The binder covered a patch of β-strands and adjoining loops on heat shock 70 kDa protein 12A from Methylococcaceae, whose sequence here may represent a single domain. The surface mixed hydrophobic and acidic side chains and ran out into an aspartate-rich tail.

Target: MRIDSDGNMELTAEENQDLMDRLDIPESEYDDPPVEIECVGIENEVATFKATNTKTGKSVEMVFDLMDDDD

Starting antibody Fv: VH: QVQLQQSGPRLVRPSQTLSLTCAISGDSVSKPLAVNSWIRQSPSRGLEWLGRTYYFYMWVNDYAVSVKSRITVNPDTSRNQFTLQLNSVTPEDTALYYCARRPLLDRGSEIWGQGTLVTVSS VL: QSALTQPASVSGSPGQSITISCTGTSSDGVRLDYVSWYQQHPDKAPKVLLYEVSKRASGVSSRFSGSKSGNTASLTISGLQAEDQADYHCSSYLNKSTIVFGGGTKLTVL

The two are predicted to dock like this:
């Protein structure tokens, strides 16, 4: 996961596929997936995001260490 | 080009609150990942980082342990500025106060204000 | 006493190289991979020279270089010039979210 210069979160194709799998999103919905992502906290330059399948209510947490965005 | 303009009183009485303002031109205080910091300098302690605020989905604050109980750094989006408030000051808080701003992810692009000398005395 | 220790002063002649040290300990939580160096001329705000140990800020001469070994980061100024006479400060992260500065080093060019 990367953060661009405008502060937008970017997932790799593999990360996005893993998210779809973890949220039980079928392939038929990949063009417009029912997913909402929100930042739930930032502590010690680690951001925690919560992704929610808005149809089922299933959610997962993702973390991003802002100090490691120099790759 | 981004620039910082500092303002605030130069004399503060002991036990009062020191309040300083840093106005930003050429960029938004709420630009994501732009870190807004306060640093002070005195002959006895040198440079001393006090705290910061920045926006990334939410406003984040981090403060030096030495002042954590007395400090607040706030953004003001309507005036495009950020402020320092330091409560219960003593003569030990006499210093030249700087504001500074940088991208969180680009530590080489830091800019500093010109400084404000604040004296704490009765 | 700061968690980062610098010599109070150093001196050199024009054309020489000088090195300024910045020493921390891991027990203090100092992260030497994030050391920055600042130059401060009299009556001026500090200006960043180096960040992340050895990366130069935009517009900074290649005469300024940085390194670290063990618990010590170093700033080296080669081809010393009169305009290099200034105070030099190191800083680094403390516990990922806060910053500490060294005590500063006055460089005199003789």
């Amino acid at each position: 996961m990367r953060i661009d210069s405008d502060g937008n979160m970017e997932l790799t194709a593999e990360e996005n596929q893993d998210l779809m799998d973890r949220l039980d999103i079928p392939e038929s919905e990949y063009d417009d997936p029912p997913v909402e992502i929100e930042c739930v906290g930032i502590e010690n330059e680690v951001a925690t995001f919560k992704a929610t399948n808005t149809k089922t209510g299933k959610s997962v947490e993702m973390v991003f260490d802002l100090m490691d965005d120099d790759d | 080009q981004v620039q910082l303009q500092q303002s605030g009183p130069r004399l503060v009485r002991p036990s009062q609150t020191l309040s300083l303002t840093c106005a930003i031109s050429g960029d938004s205080v709420s630009k994501p990942l732009a870190v807004n910091s306060w640093i002070r300098q005195s002959p006895s302690r040198g440079l001393e980082w006090l705290g910061r605020t920045y926006y990334f989905y939410m406003w984040v604050n981090d403060y030096a342990v030495s002042v954590k109980s007395r400090i607040t750094v706030n953004p003001d989006t309507s005036r495009n500025q950020f402020t320092l408030q330091l409560n219960s000051v003593t003569p030990e808080d006499t210093a030249l106060y700087y504001c500074a701003r940088r991208p969180l992810l680009d530590r080489g692009s830091e800019i500093w204000g010109q400084g404000t000398l604040v004296t704490v005395s009765s | 006493q700061s968690a980062l220790t610098q010599p109070a002063s150093v001196s050199g002649s024009p054309g020489q190289s000088i090195t300024i040290s910045c020493t921390g300990t891991s027990s203090d939580g100092v992260r030497l991979d994030y050391v920055s160096w600042y130059q401060q001329h009299p009556d001026k705000a500090p200006k960043v020279l180096l960040y992340e140990v050895s990366k130069r800020a935009s517009g900074v001469s290649s005469r300024f270089s940085g390194s670290k070994s063990g618990n010590t980061a170093s700033l080296t100024i080669s081809g010393l010039q009169a305009e290099d006479q200034a105070d030099y400060h190191c800083s680094s992260y403390l516990n990922k979210s806060t910053i500490v500065f060294g005590g500063g080093t006055k460089l005199t060019v003789l």

HC and LC denote the binder's heavy and light chains, numbered sequentially rather than by an antibody scheme; residues without a chain label belong to the target. Every structure and outcome here was predicted, with no affinity measurement behind it. Each candidate was made from the reference, the best design up to that point.

## Candidate 1: HC 57, LC 31

Replacing HC tyrosine 57 with phenylalanine and LC arginine 31 with lysine gave a predicted loss. HC Tyr57, in CDR-H2, had rested against Cys39 and Phe49, and LC Arg31 against Met67. The candidate could not be placed reliably, so the cost of the missing hydroxyl remained uncertain.

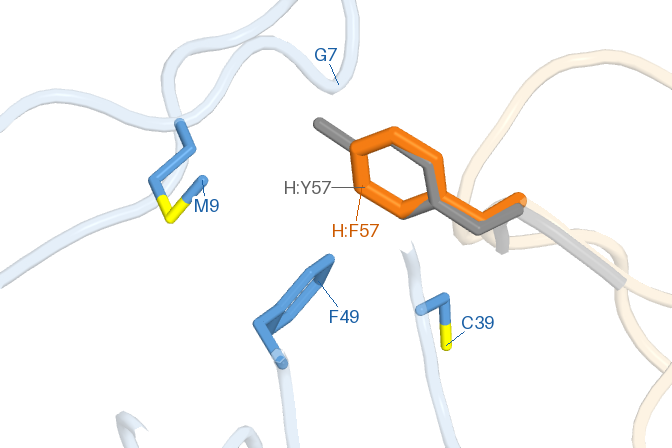
HC tyrosine 57 (gray) to phenylalanine (orange), with target Gly7, Met9, Cys39 and Phe49 in blue. In every panel, a dashed line is a polar contact in that particular model; some don't hold up in repeat predictions, and the text doesn't count them.

## Candidate 2: HC 57, LC 93

HC tyrosine 57 to leucine, with LC tyrosine 93 to lysine, was strongly disfavored by the calculation. No dependable binding mode emerged. Removing the rings from both the Cys39/Phe49 patch and Met67, while putting a charge beside the methionine, plausibly spoiled hydrophobic packing.

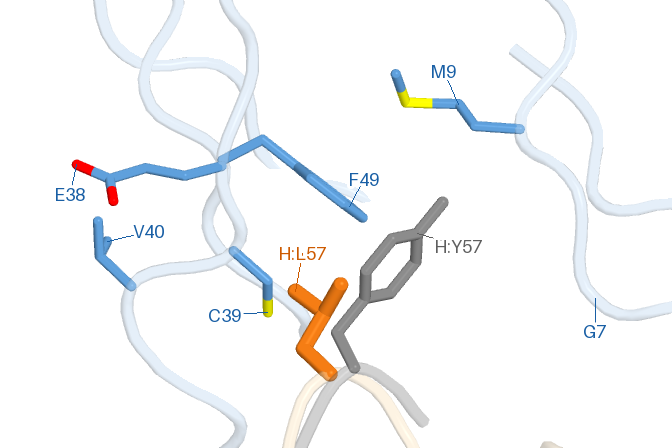
HC tyrosine 57 to leucine, overlaid on the reference pose near Cys39 and Phe49.

## Candidate 3: HC 33 and 56, LC 31

With HC leucine 33 to arginine, HC phenylalanine 56 to valine and LC arginine 31 to lysine, the modelled interface deteriorated sharply. HC Phe56 had spanned Ile3, Ile42, Ala47, Phe49 and Leu66, with HC Leu33 also against Ile3. Valine was probably too short for that cluster and arginine too polar, though no trustworthy complex was available to check.

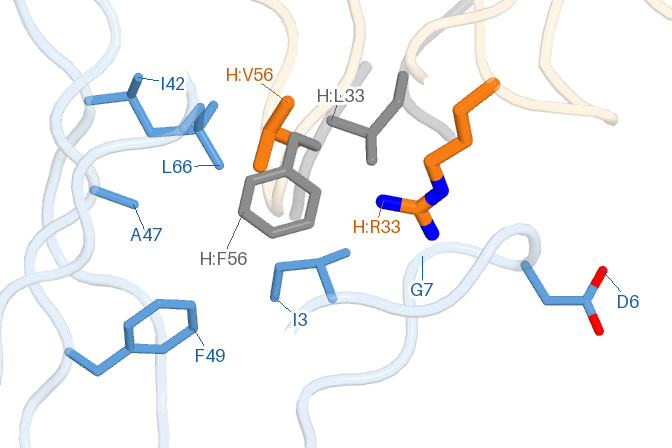
HC phenylalanine 56 to valine and HC leucine 33 to arginine, overlaid on the reference pose around Ile3, Ile42, Phe49 and Leu66.

## Candidate 4: HC 105, LC 97

The calculation disfavored HC leucine 105 to phenylalanine combined with LC serine 97 to asparagine. The ring kept leucine's contact with Asp69 and reached Phe64 and Leu66, but LC Asn97 lost serine's hydrogen bond to Asn44. That loss, or HC Asp62 approaching the similarly charged Glu45, may have outweighed the extra packing.

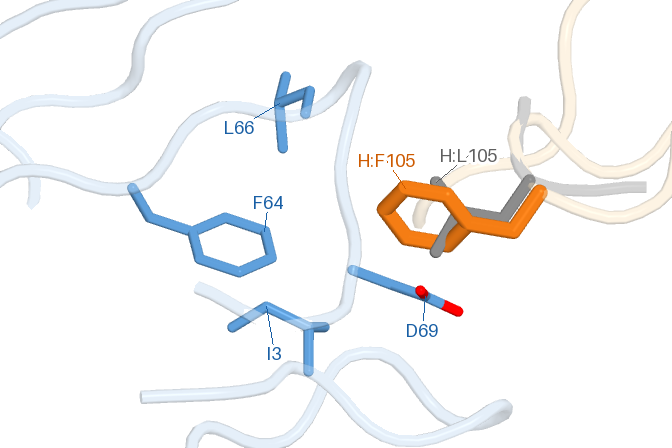
HC leucine 105 to phenylalanine, with Ile3, Phe64, Leu66 and Asp69.

## Candidate 5: HC 52 and 105

HC arginine 52 to lysine and HC leucine 105 to tryptophan produced a predicted gain, and this became the reference. The contacts offered little explanation: lysine preserved the salt bridge to Glu45, tryptophan left Asp69 without finding a stable partner, and HC Asp62 approached Glu45 here too.

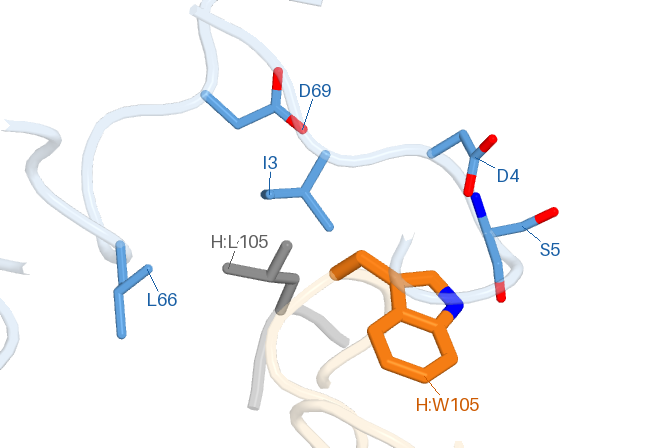
HC leucine 105 to tryptophan, with Ile3, Asp4, Ser5, Leu66 and Asp69.

## Candidate 6: HC 33 and 54

A large predicted loss followed HC leucine 33 to asparagine and HC tyrosine 54 to phenylalanine. The leucine had covered Ile3 and Leu66, while the tyrosine lay on Leu66 and hydrogen-bonded to Glu45. Giving up hydrophobic cover and the hydroxyl together may explain why no convincing complex formed.

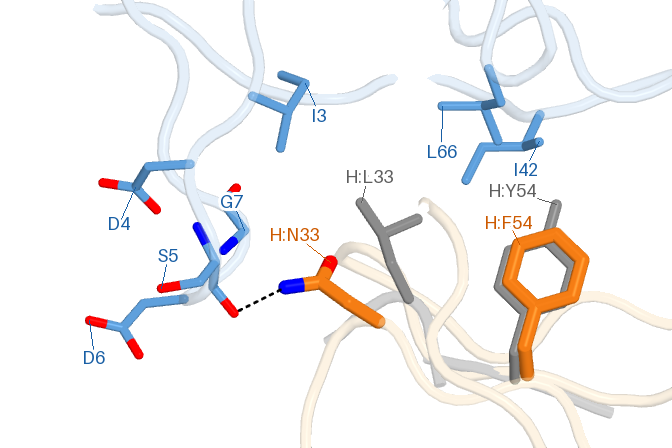
HC leucine 33 to asparagine and HC tyrosine 54 to phenylalanine, near Ile3, Ile42 and Leu66.

## Candidate 7: LC 31, 34 and 93

LC arginine 31 to serine, LC tyrosine 34 to isoleucine and LC tyrosine 93 to phenylalanine left the prediction essentially unchanged, and the reference stood. LC Ile34 lost tyrosine's packing and backbone hydrogen bond at Met67, and LC Ser31 gave up a marginal contact. LC Phe93 still lay against Met67, now joined by HC Leu104, which perhaps compensated.

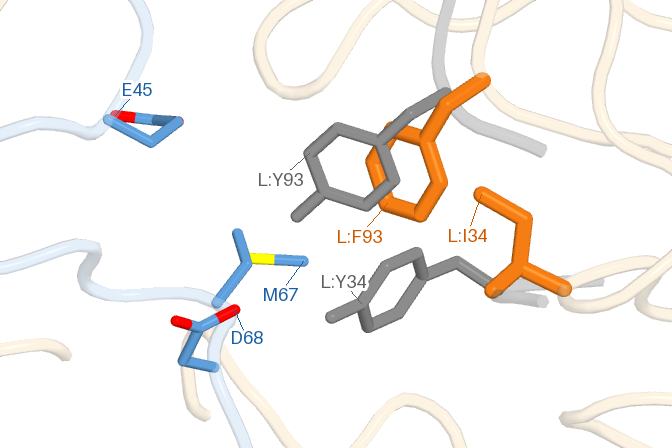
LC tyrosine 93 to phenylalanine and LC tyrosine 34 to isoleucine, with Glu45, Met67 and Asp68.

## Candidate 8: HC 52, 57 and 58

HC lysine 52 back to arginine, HC tyrosine 57 to isoleucine and HC methionine 58 to tyrosine were heavily disfavored, leaving the modelled placement unresolved. Arginine had already paired with Glu45 in the starting design, so suspicion fell on the others. Isoleucine removed the ring from Cys39 and Phe49, and tyrosine may have fitted Cys39, Gly41 and Ile42 less well than flexible methionine.

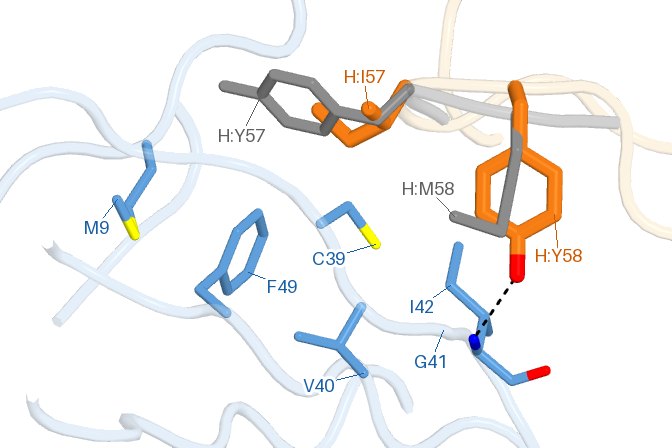
HC tyrosine 57 to isoleucine and HC methionine 58 to tyrosine, beside Cys39, Gly41, Ile42 and Phe49.

## Candidate 9: HC 104 and 109, LC 96

The modelled interface improved with HC leucine 104 to arginine, HC serine 109 to threonine and LC lysine 96 to arginine, and all were carried forward. Where leucine had simply touched Leu66, HC Arg104 hydrogen-bonded to the Leu66 and Asp68 backbone and formed a salt bridge with Asp70. LC Lys96 had leaned on Asn44; arginine bonded to that residue's backbone, paired with Asp65 and lay against Met67.

Guanidinium groups can engage carbonyls and carboxylates together, which probably suited this acidic region. HC Thr109, like the serine, made no lasting contact. Elsewhere, HC Trp105 reached Asp4 and HC Leu33 left Ile3.

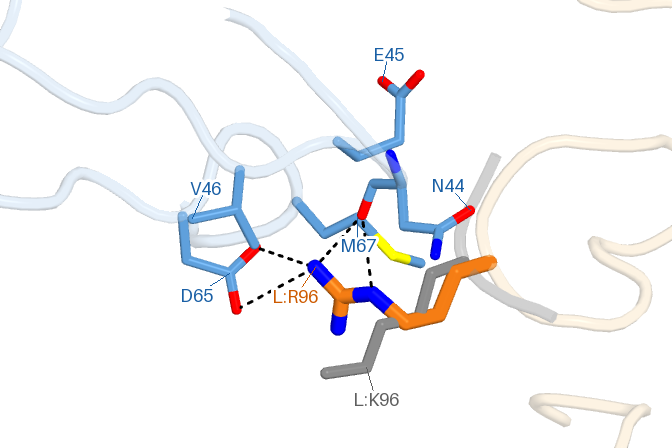
LC lysine 96 to arginine, with Asn44, Asp65 and Met67.

## Candidate 10: HC 57, LC 52 and 96

HC tyrosine 57 to methionine, LC glutamate 52 to glycine and LC arginine 96 to glutamate brought a large predicted loss. The complex was poorly defined. Any relief from removing the acid near Asp69 was probably overwhelmed by placing another opposite Asp65, by losing the ring on Cys39 and Phe49, or both.

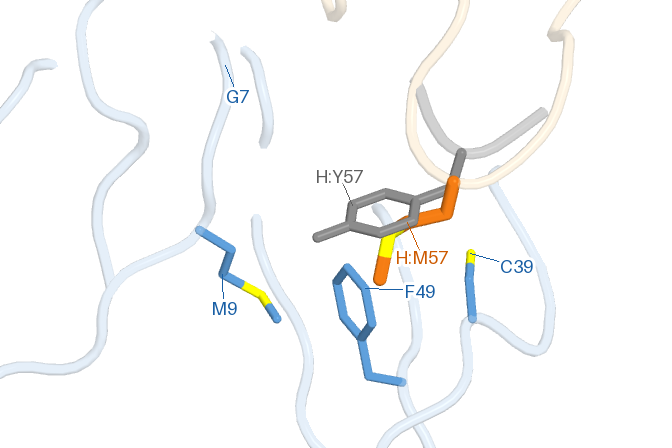
HC tyrosine 57 to methionine, with Gly7, Met9, Cys39 and Phe49.

## Candidate 11: HC 33, 54 and 56

The calculation strongly disfavored HC leucine 33 to tryptophan, HC tyrosine 54 to valine and HC phenylalanine 56 to tryptophan. The original residues had all converged on Leu66. Two indoles may have overcrowded that site, and valine could not keep the hydrogen bond to Glu45, but no reliable geometry separated these explanations.

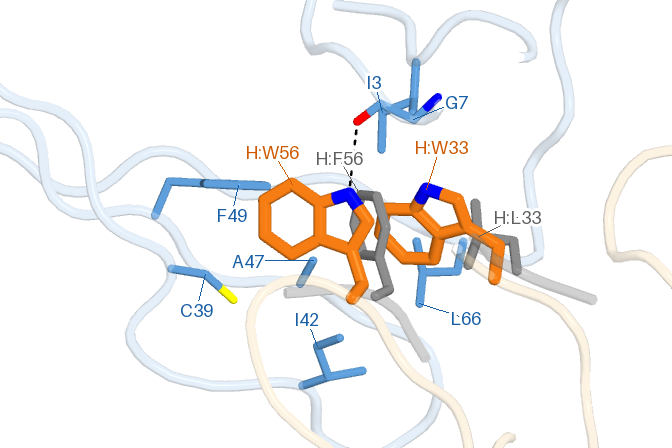
HC phenylalanine 56 and HC leucine 33, each to tryptophan, around Ile3, Ile42, Phe49 and Leu66.

## Candidate 12: HC 31, LC 31 and 97

After HC lysine 31 to glutamine, LC arginine 31 to phenylalanine and LC serine 97 to glutamine, the modelled interface deteriorated. Local contacts did not account for it: the old residues had only grazed the target, whereas LC Phe31 met Met67 and LC Gln97 hydrogen-bonded to Asn44. Removing two positive charges near an acidic target may have mattered more.

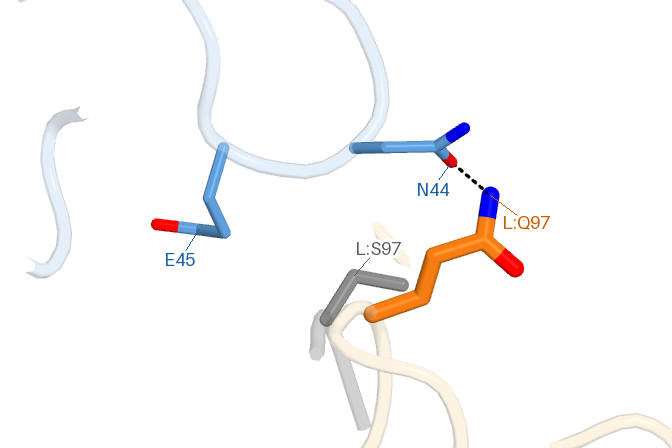
LC serine 97 to glutamine, with Asn44 and Glu45.

## Candidate 13: HC 34, 36 and 103

HC alanine 34 to valine, HC asparagine 36 to tryptophan and HC proline 103 to serine were favored by the calculation, giving a new reference. None of these positions engaged the target consistently, before or after. However, HC Pro32 gained packing on Asp6 and HC Tyr54 on Glu45, suggesting an indirect adjustment of the loops.

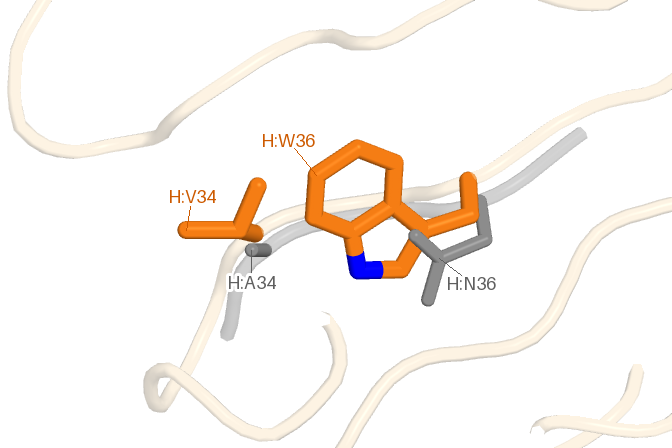
HC alanine 34 to valine and HC asparagine 36 to tryptophan, with no target residue close enough to draw.

## Candidate 14: HC 56 and 107, LC 34

Combining HC phenylalanine 56 to methionine, HC arginine 107 to glutamate and LC tyrosine 34 to arginine caused a steep predicted loss. Methionine retained Ile3 and Ile42 and reached Gly7, but released Ala47, Phe49 and Leu66. LC Arg34 kept the backbone bond to Met67 without the packing. The charge reversal removed a salt bridge to Asp69, and those from LC Lys55 to Asp69 and HC Arg104 to Asp70 also disappeared.

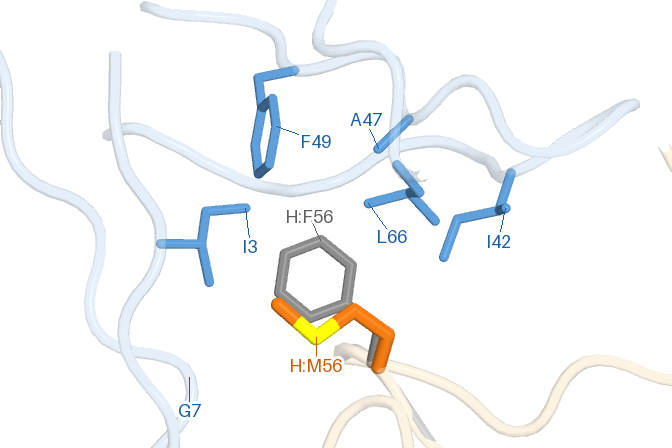
HC phenylalanine 56 to methionine, with Ile3, Gly7, Ile42, Ala47, Phe49 and Leu66.

## Candidate 15: HC 105, LC 55 and 96

HC tryptophan 105 to leucine, LC lysine 55 to arginine and LC arginine 96 to asparagine were disfavored by the calculation. Leucine held Ile3 but no longer reached Asp4 or Ser5. LC Arg55 lost the Asp69 salt bridge despite keeping its charge, and LC Asn96 lost the bridge to Asp65 and the backbone bond to Asn44. Any of these could have contributed.

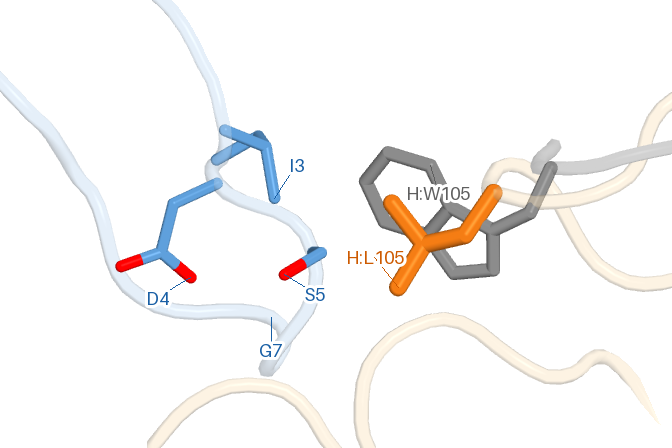
HC tryptophan 105 to leucine, with Ile3, Asp4, Ser5 and Gly7.

## The resulting design

Candidate 13 was the best overall, with a confidently modelled interface and a large predicted gain over the start. It carried HC Val34, HC Trp36, HC Lys52, HC Ser103, HC Arg104, HC Trp105, HC Thr109 and LC Arg96.

Final sequence: VH: QVQLQQSGPRLVRPSQTLSLTCAISGDSVSKPLVVWSWIRQSPSRGLEWLGKTYYFYMWVNDYAVSVKSRITVNPDTSRNQFTLQLNSVTPEDTALYYCARRSRWDRGTEIWGQGTLVTVSS VL: QSALTQPASVSGSPGQSITISCTGTSSDGVRLDYVSWYQQHPDKAPKVLLYEVSKRASGVSSRFSGSKSGNTASLTISGLQAEDQADYHCSSYLNRSTIVFGGGTKLTVL

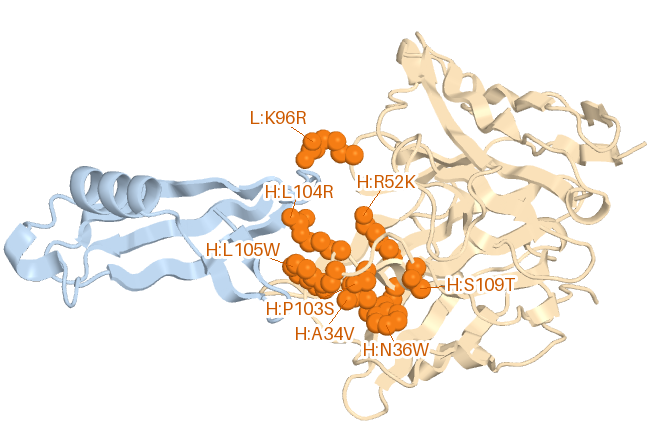
The final complex, with the target pale blue, the binder pale orange and the replaced side chains as orange spheres.

## What the predictions favored

Replacements always came in groups, so preferences at single positions remained inferences. On the hydrophobic strands, the predictions favored keeping the CDR-H2 packing residues: HC Phe56 in the central cluster, HC Tyr57 on Cys39 and Phe49, and HC Met58 and HC Val60 along Ile42. Beside them, HC Leu33 and HC Tyr54 covered Leu66, while that tyrosine and HC Lys52 engaged Glu45.

Around the acidic tail they favored long, positive side chains: HC Arg104 for Asp70, HC Arg107 and LC Lys55 for Asp69, and LC Arg96 for Asp65. Aromatics completed the interface, with HC Trp105 over Ile3 to Ser5 and either tyrosine or phenylalanine at LC 93 against Met67.

The changes to avoid, as computed, were replacing the CDR-H2 aromatics, making HC 33 polar or much bulkier, and removing or reversing positive charges facing the tail.